# Mutating a minibinder against phosphoglycolate phosphatase

The target was a phosphoglycolate phosphatase from Alteromonadaceae, possibly one domain of the full protein. Its site combined acidic and hydrophobic loop residues with neighbouring stretches of helix and strand.

Target sequence: MNLDGVKGVIFDLDGTLVESSLDFTIMRKTIGCPLDEDILTFVDAIDCERKKADAHNTILQHELDDARNAKWLSIGQKMVEKAQEHNLPMAIVTRNCREATAIKLANNNIPIDYVLTREDAPAKPDPTALLMVAKEWQLQPADCLYVGDFIYDQQAAENAGMQWLMV

Starting 72-residue binder: MIKFVLKLAKYALKTGDVKLFFKAKKVFNKLINEAQKNGINKKLIQRYISKYQKYRSKFYKKYKEEIIEYLQ

Backbone model:
Amino acid sequence: MNLDGVKGVIFDLDGTLVESSLDFTIMRKTIGCPLDEDILTFVDAIDCERKKADAHNTILQHELDDARNAKWLSIGQKMVEKAQEHNLPMAIVTRNCREATAIKLANNNIPIDYVLTREDAPAKPDPTALLMVAKEWQLQPADCLYVGDFIYDQQAAENAGMQWLMV
Amino acid sequence: MIKFVLKLAKYALKTGDVKLFFKAKKVFNKLINEAQKNGINKKLIQRYISKYQKYRSKFYKKYKEEIIEYLQ
Repeated sequence: MNLDGVKGVIFDLDGTLVESSLDFTIMRKTIGCPLDEDILTFVDAIDCERKKADAHNTILQHELDDARNAKWLSIGQKMVEKAQEHNLPMAIVTRNCREATAIKLANNNIPIDYVLTREDAPAKPDPTALLMVAKEWQLQPADCLYVGDFIYDQQAAENAGMQWLMV
Repeated sequence: MIKFVLKLAKYALKTGDVKLFFKAKKVFNKLINEAQKNGINKKLIQRYISKYQKYRSKFYKKYKEEIIEYLQ
């Protein structure tokens, strides 16, 4: 990880700092989400409030089950350590819910306090969460590095005008 | 080309080939980004993403120890 020209580092959680074993097949089947739709987008579009709440609860329960067993990735630990050595501010931006995120951070003693979750902003690839972090740090987006493992992460960073690294 | 890379990810899942899986991941991300920039059908792209997400999750669950060793 090259930190030249970087004044703040933002990390994705799943597949970047911690492993992720969410069962998308079972989750989609339970909710009735087709393969050609993003699951969060699909659930937000449900007209019936009871069905929408049930779908959100299904997602929540699967995320909590995943979070209980999620462990640090060694590459994630090394990247966080390097950012600490350079005295850079760090944040997490994730599509996970707040409760699952809290479990993952606590279980692994992840030393990052500034965390934006699904509840805080529109989901990636929307750049809003990343721009909120840059504003809080009083940094230009171009001086921030976003680190993720999936195409949504790269797209969010590009939409925010940030540097990005895919792991 | 995207279907082929998905087949590689599926094969890596079947065989436990961690290096192949991370290679397939890198190429998948590149190809999806290019397809989106070229205006390829959004539903088709999401279908590919959904299949990849399934393989990724199963891979991390099944080969947790091997992934940790590979990424050291």

Binder helix 2 lay against target D149, F150, I151 and V167, while helix 3 ran from target L35 and D36 past F150 to I75. All structures were computed, and each mutation's effect was inferred from the predicted interface rather than measured. Every variant was built on, and compared with, the best design so far, called the current lead.

## N33Q + Q53M + K64R

These mutations left predicted binding about the same and were not kept. Binder Q33 added a hydrogen bond to target Q154, but M53 and R64 repeated their predecessors' contacts, with target F24 and F150 and with target E19, respectively.

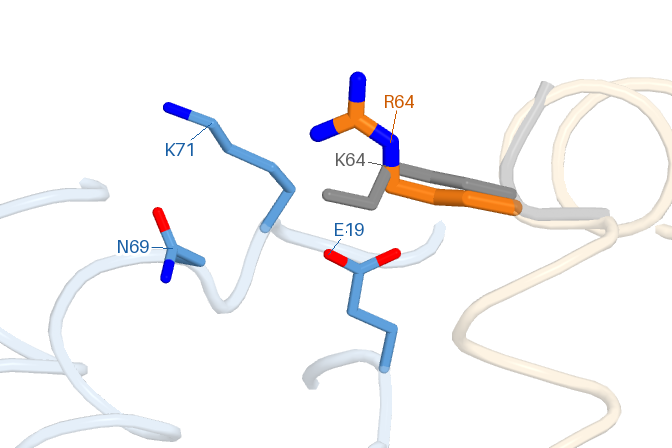
K64R near target E19, N69 and K71, with the old side chain gray, the new one orange and target residues blue. Throughout, dashed lines are the polar contacts of just the one model drawn; a bond that most other predictions lack is treated as absent in the text.

## N29Y + I68E + L71R

The modelled interface improved greatly, and this variant became the current lead. In helix 2, Y29 kept a hydrogen bond to the target's D149 backbone and spread its ring across D149, F150, I151 and M166. In helix 3, E68 hydrogen-bonded to target S74, which isoleucine had only grazed, and R71 still packed on target I75. Broader packing and a new polar partner plausibly contributed, but no single mutation could be credited.

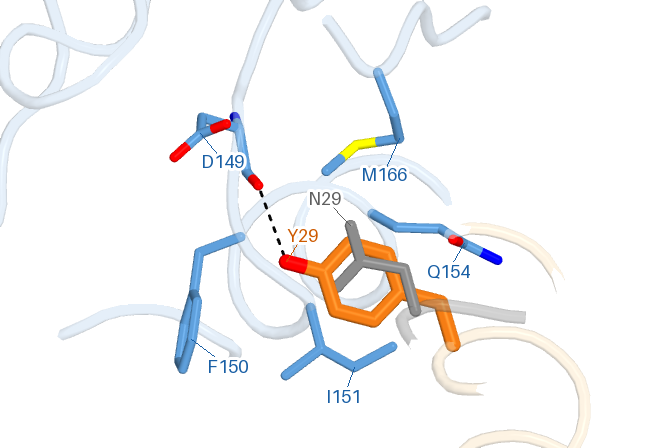
N29Y with target D149, F150, I151, Q154 and M166.

## R56Y

R56Y was predicted to diminish binding sharply. In helix 3, arginine had formed a salt bridge with target D149 and rested on F150, whereas tyrosine made no steady contact. This acidic spot probably favored a long, positively charged side chain.

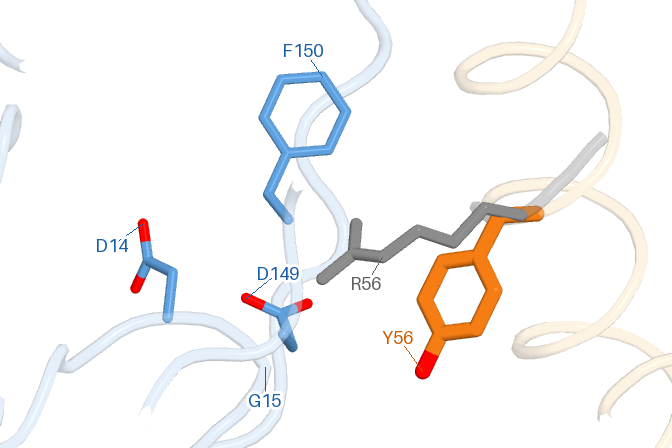
R56Y with target D14, G15, D149 and F150.

## N33D

Predicted binding was essentially unchanged, so N33 stayed. This helix 2 residue only skimmed target Q154, Q155 and E158. Aspartate brought a like charge near E158, apparently tolerable at the interface's edge.

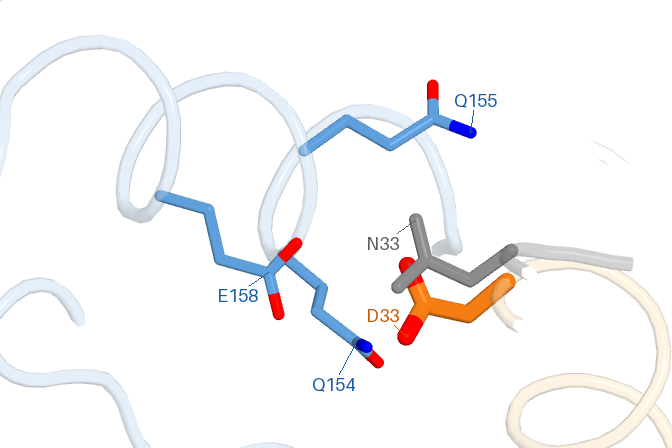
N33D with target Q154, Q155 and E158.

## K25N + I49Y + E68T

This variant was a far poorer predicted binder. It had no reliable placement on the target, so its contacts could not be read. In the current lead, K25 hydrogen-bonded to the target's D149 and V167 backbones, I49 packed on target F150 and I151, and E68 bonded to target S74. Any of the three changes could have been responsible.

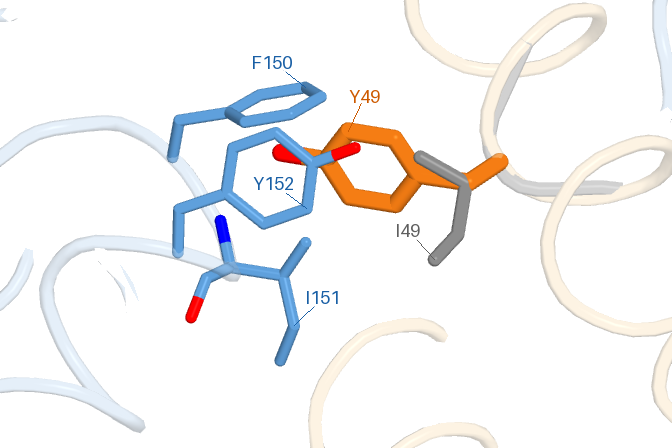
I49Y, laid onto the earlier design's pose, with target F150, I151 and Y152.

## Y29P

Y29P was expected to hurt binding. Proline still touched target I151 and M166 but lost the contacts with D149 and F150, and binder K25 lost its bond to the D149 backbone. The ring's reach was probably missed, and proline can also strain a helix.

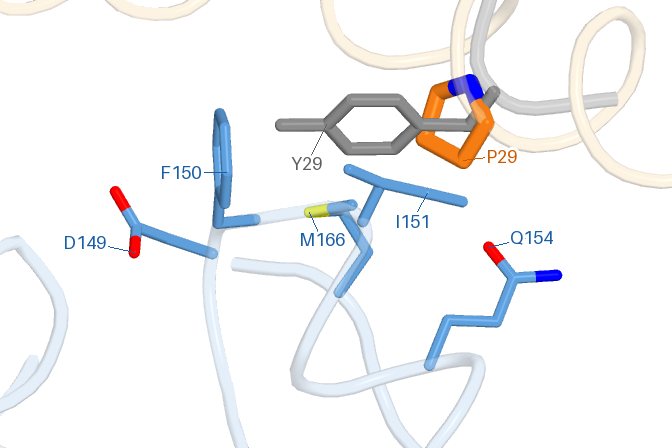
Y29P with target D149, F150, I151, Q154 and M166.

## K37L + R47W + R71A

Together these were predicted to destabilize the complex severely, leaving no dependable binding pose. Binder K37 had made no steady contact, but R47 had packed on target L35 and formed a salt bridge with D36, and R71 had rested on target I75. Losing either arginine could have mattered.

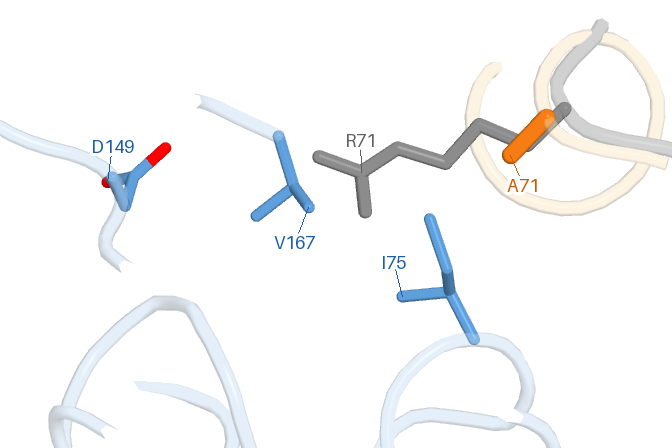
R71A, laid onto the earlier design's pose, with target I75, D149 and V167.

## K25N

On its own, K25N was predicted to diminish binding greatly. The binder again lacked a trustworthy pose, so this mutation could have sufficed to explain the earlier K25N + I49Y + E68T result. Asparagine, short and neutral, probably could not reach from helix 2 to the target's D149 and V167 backbones.

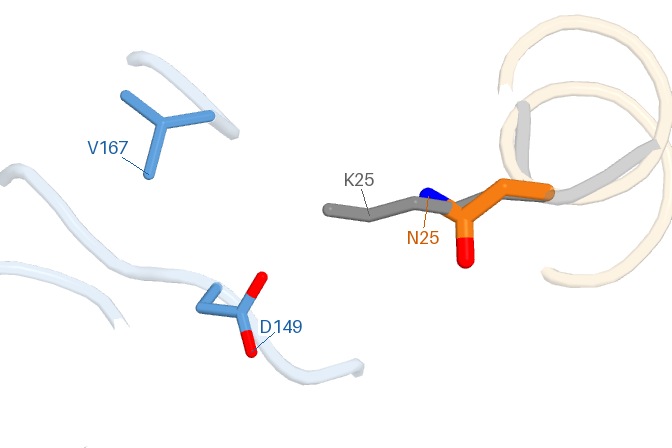
K25N, laid onto the earlier design's pose, with target D149 and V167.

## K25Y

With tyrosine here, the modelled interface deteriorated markedly. The binder shifted, Y25 bonded to target Q154 instead, and binder Y29 lost its bond to target D149 and its packing on F150 and M166. Size evidently could not replace lysine's flexible chain and charged tip.

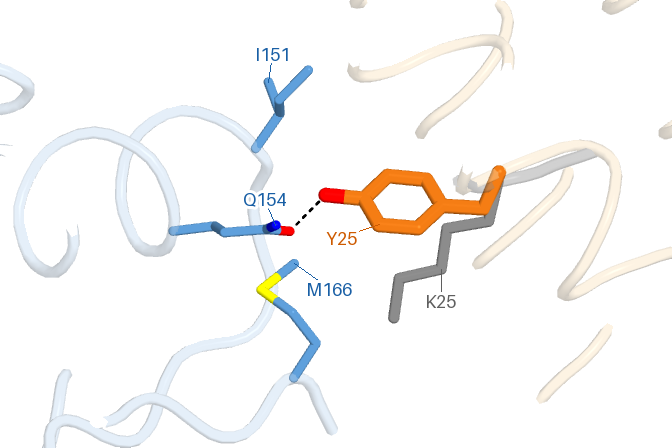
K25Y, with the old binder laid onto the new pose, near target I151, Q154 and M166.

## Q53M

Q53M alone gave a poorer predicted binder. Both side chains packed from helix 3 onto target F24 and F150, so the contacts did not explain the drop. The same mutation had been part of a neutral combination in the starting design, where its own effect was unknown.

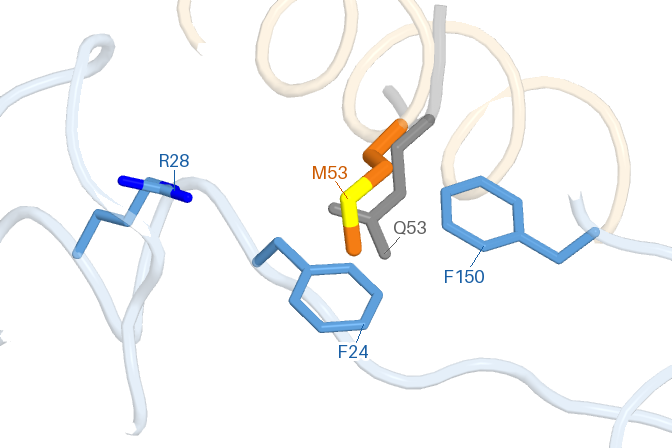
Q53M with target F24, R28 and F150.

## N33S

N33S was expected to help, and it was carried into the current lead. Serine merely brushed target Q154 and E158, much as asparagine had. No new interaction accounted for the gain.

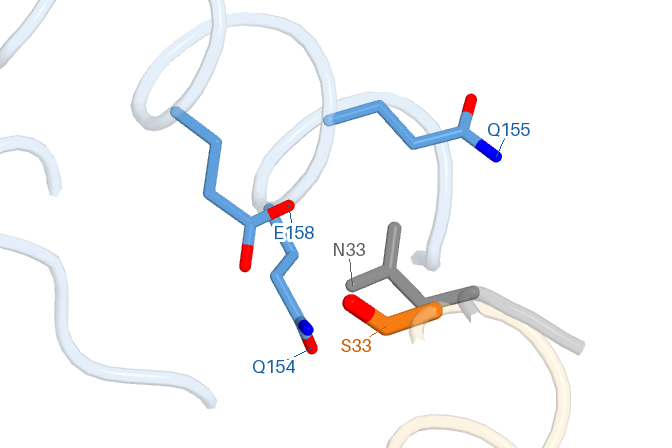
N33S with target Q154, Q155 and E158.

## Q36T

The modelled interface deteriorated with Q36T. Glutamine in helix 2 had hydrogen-bonded to target Q155, which the shorter threonine scarcely reached. New packing of binder K25 and K26 on target M166 apparently did not compensate.

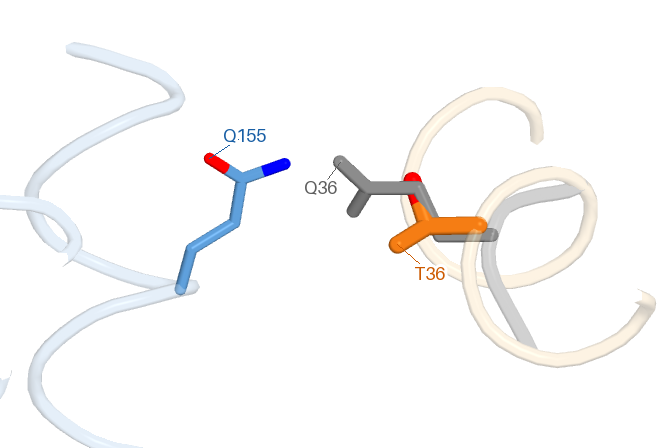
Q36T with target Q155.

## V27L + Y52F + S57G

This trio was predicted to boost binding and became the current lead. Position 27 had no steady contact before or after. In helix 3, F52 loosened the packing on target F150, and G57 gave up a hydrogen bond to the target's L22 backbone. Elsewhere, binder K25 and Y60 gained packing on target D149, and E68 on target L73. The binder may have settled closer there, though no one mutation could be singled out.

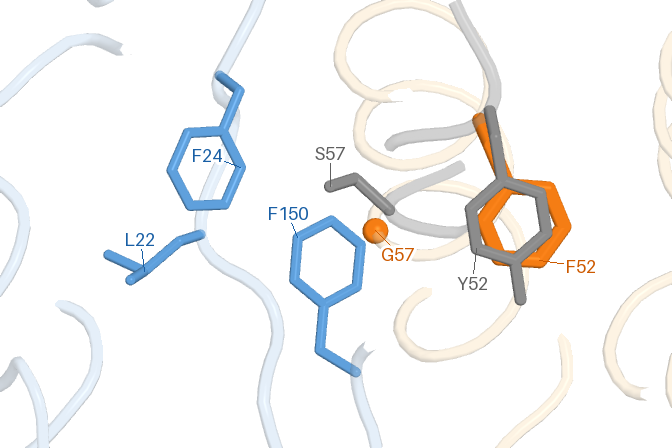
S57G and Y52F with target L22, F24 and F150.

## Q53E

Glutamate at 53 was predicted to destabilize the complex. It kept the packing on target F24 and F150 and even added a salt bridge to R28, so the contacts offered no explanation. Since methionine had also fared worse, a polar but uncharged side chain may have suited this spot.

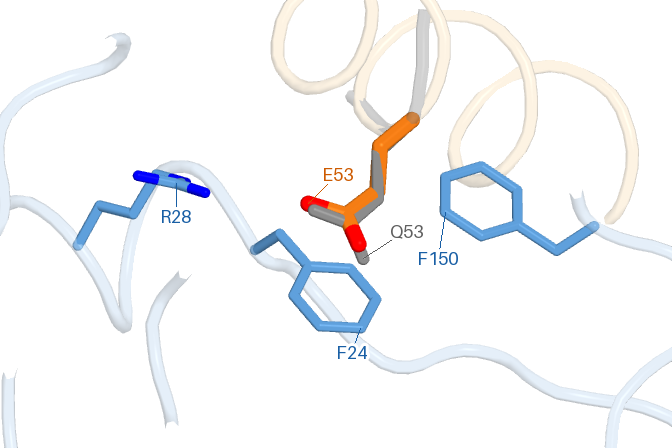
Q53E with target F24, R28 and F150.

## K25V + K64R + Q72A

These mutations were expected to hurt badly, and no convincing pose emerged. Binder K64 and Q72 had been only marginally in contact, whereas K25 had both its backbone hydrogen bonds and a salt bridge to target D149. Given the earlier results at 25, valine was the likeliest cause, although it was not tried alone.

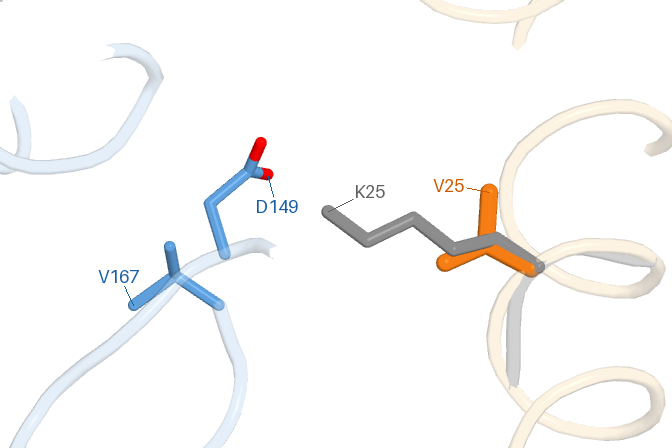
K25V, laid onto the earlier design's pose, with target D149 and V167.

## Y60I

Y60I was predicted to diminish binding. In helix 3, tyrosine had packed on target S20 and D149 and hydrogen-bonded to D149, while isoleucine only grazed S20. Binder K25 also lost its salt bridge to D149, suggesting that the ring and hydroxyl supported the arrangement around that aspartate.

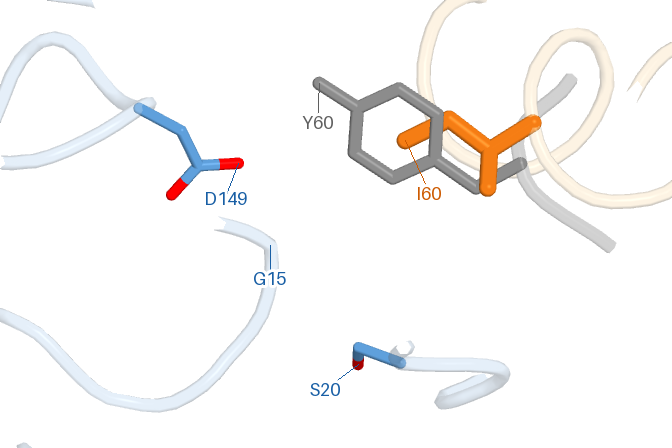
Y60I with target G15, S20 and D149.

## R71F

R71F produced a much poorer predicted binder. Arginine had rested on target I75, while phenylalanine packed on I75, M79, L165 and V167 in a shifted pose. Binder K25 lost its salt bridge to target D149, and Y29 its packing there. The added hydrophobic contact seemed to come at the expense of more valuable interactions.

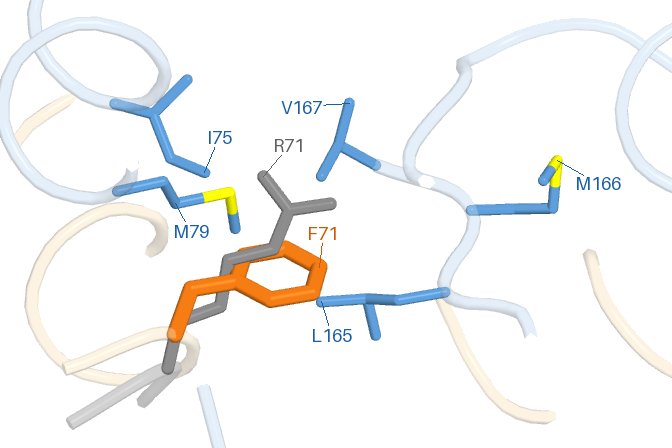
R71F, with the old binder laid onto the new pose, near target I75, M79, L165, M166 and V167.

## The final design and what the target favors

The best design carried V27L + N29Y + N33S + Y52F + S57G + I68E + L71R. It was a far better predicted binder than the start, with a confidently modelled interface.

Final sequence: MIKFVLKLAKYALKTGDVKLFFKAKKLFYKLISEAQKNGINKKLIQRYISKFQKYRGKFYKKYKEEIEEYRQ

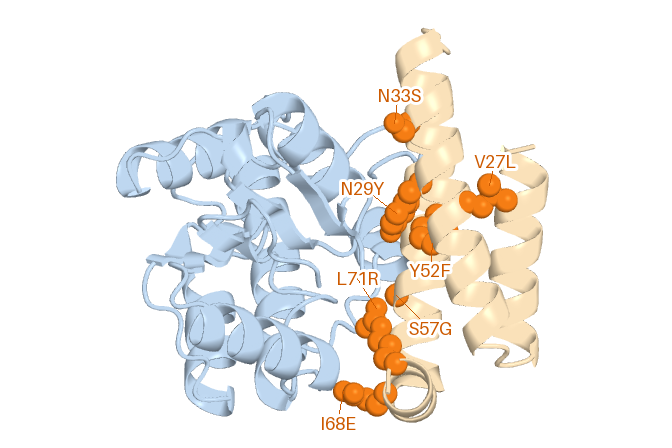
The final complex, with the target pale blue, the binder pale orange and side chains that differ from the start as orange spheres.

The predictions favored a binder that surrounds target D149 and covers F150 and I151. That called for long, positive side chains at binder positions 25 and 56, and tyrosines at 29 and 60 to combine packing with hydrogen bonding. Glutamine was preferred at 36, reaching target Q155, and at 53, against target F24 and F150. Serine suited the edge position 33. Binder R47 by target D36, I49 on F150, E68 at S74 and R71 on I75 completed the interface, though only position 71 was changed alone.

The predictions argued against replacing K25 or R56, putting proline at 29, shortening 36 or 60, placing methionine or glutamate at 53, and placing phenylalanine at 71. Extra contacts were not expected to help when they drew the binder away from target D149.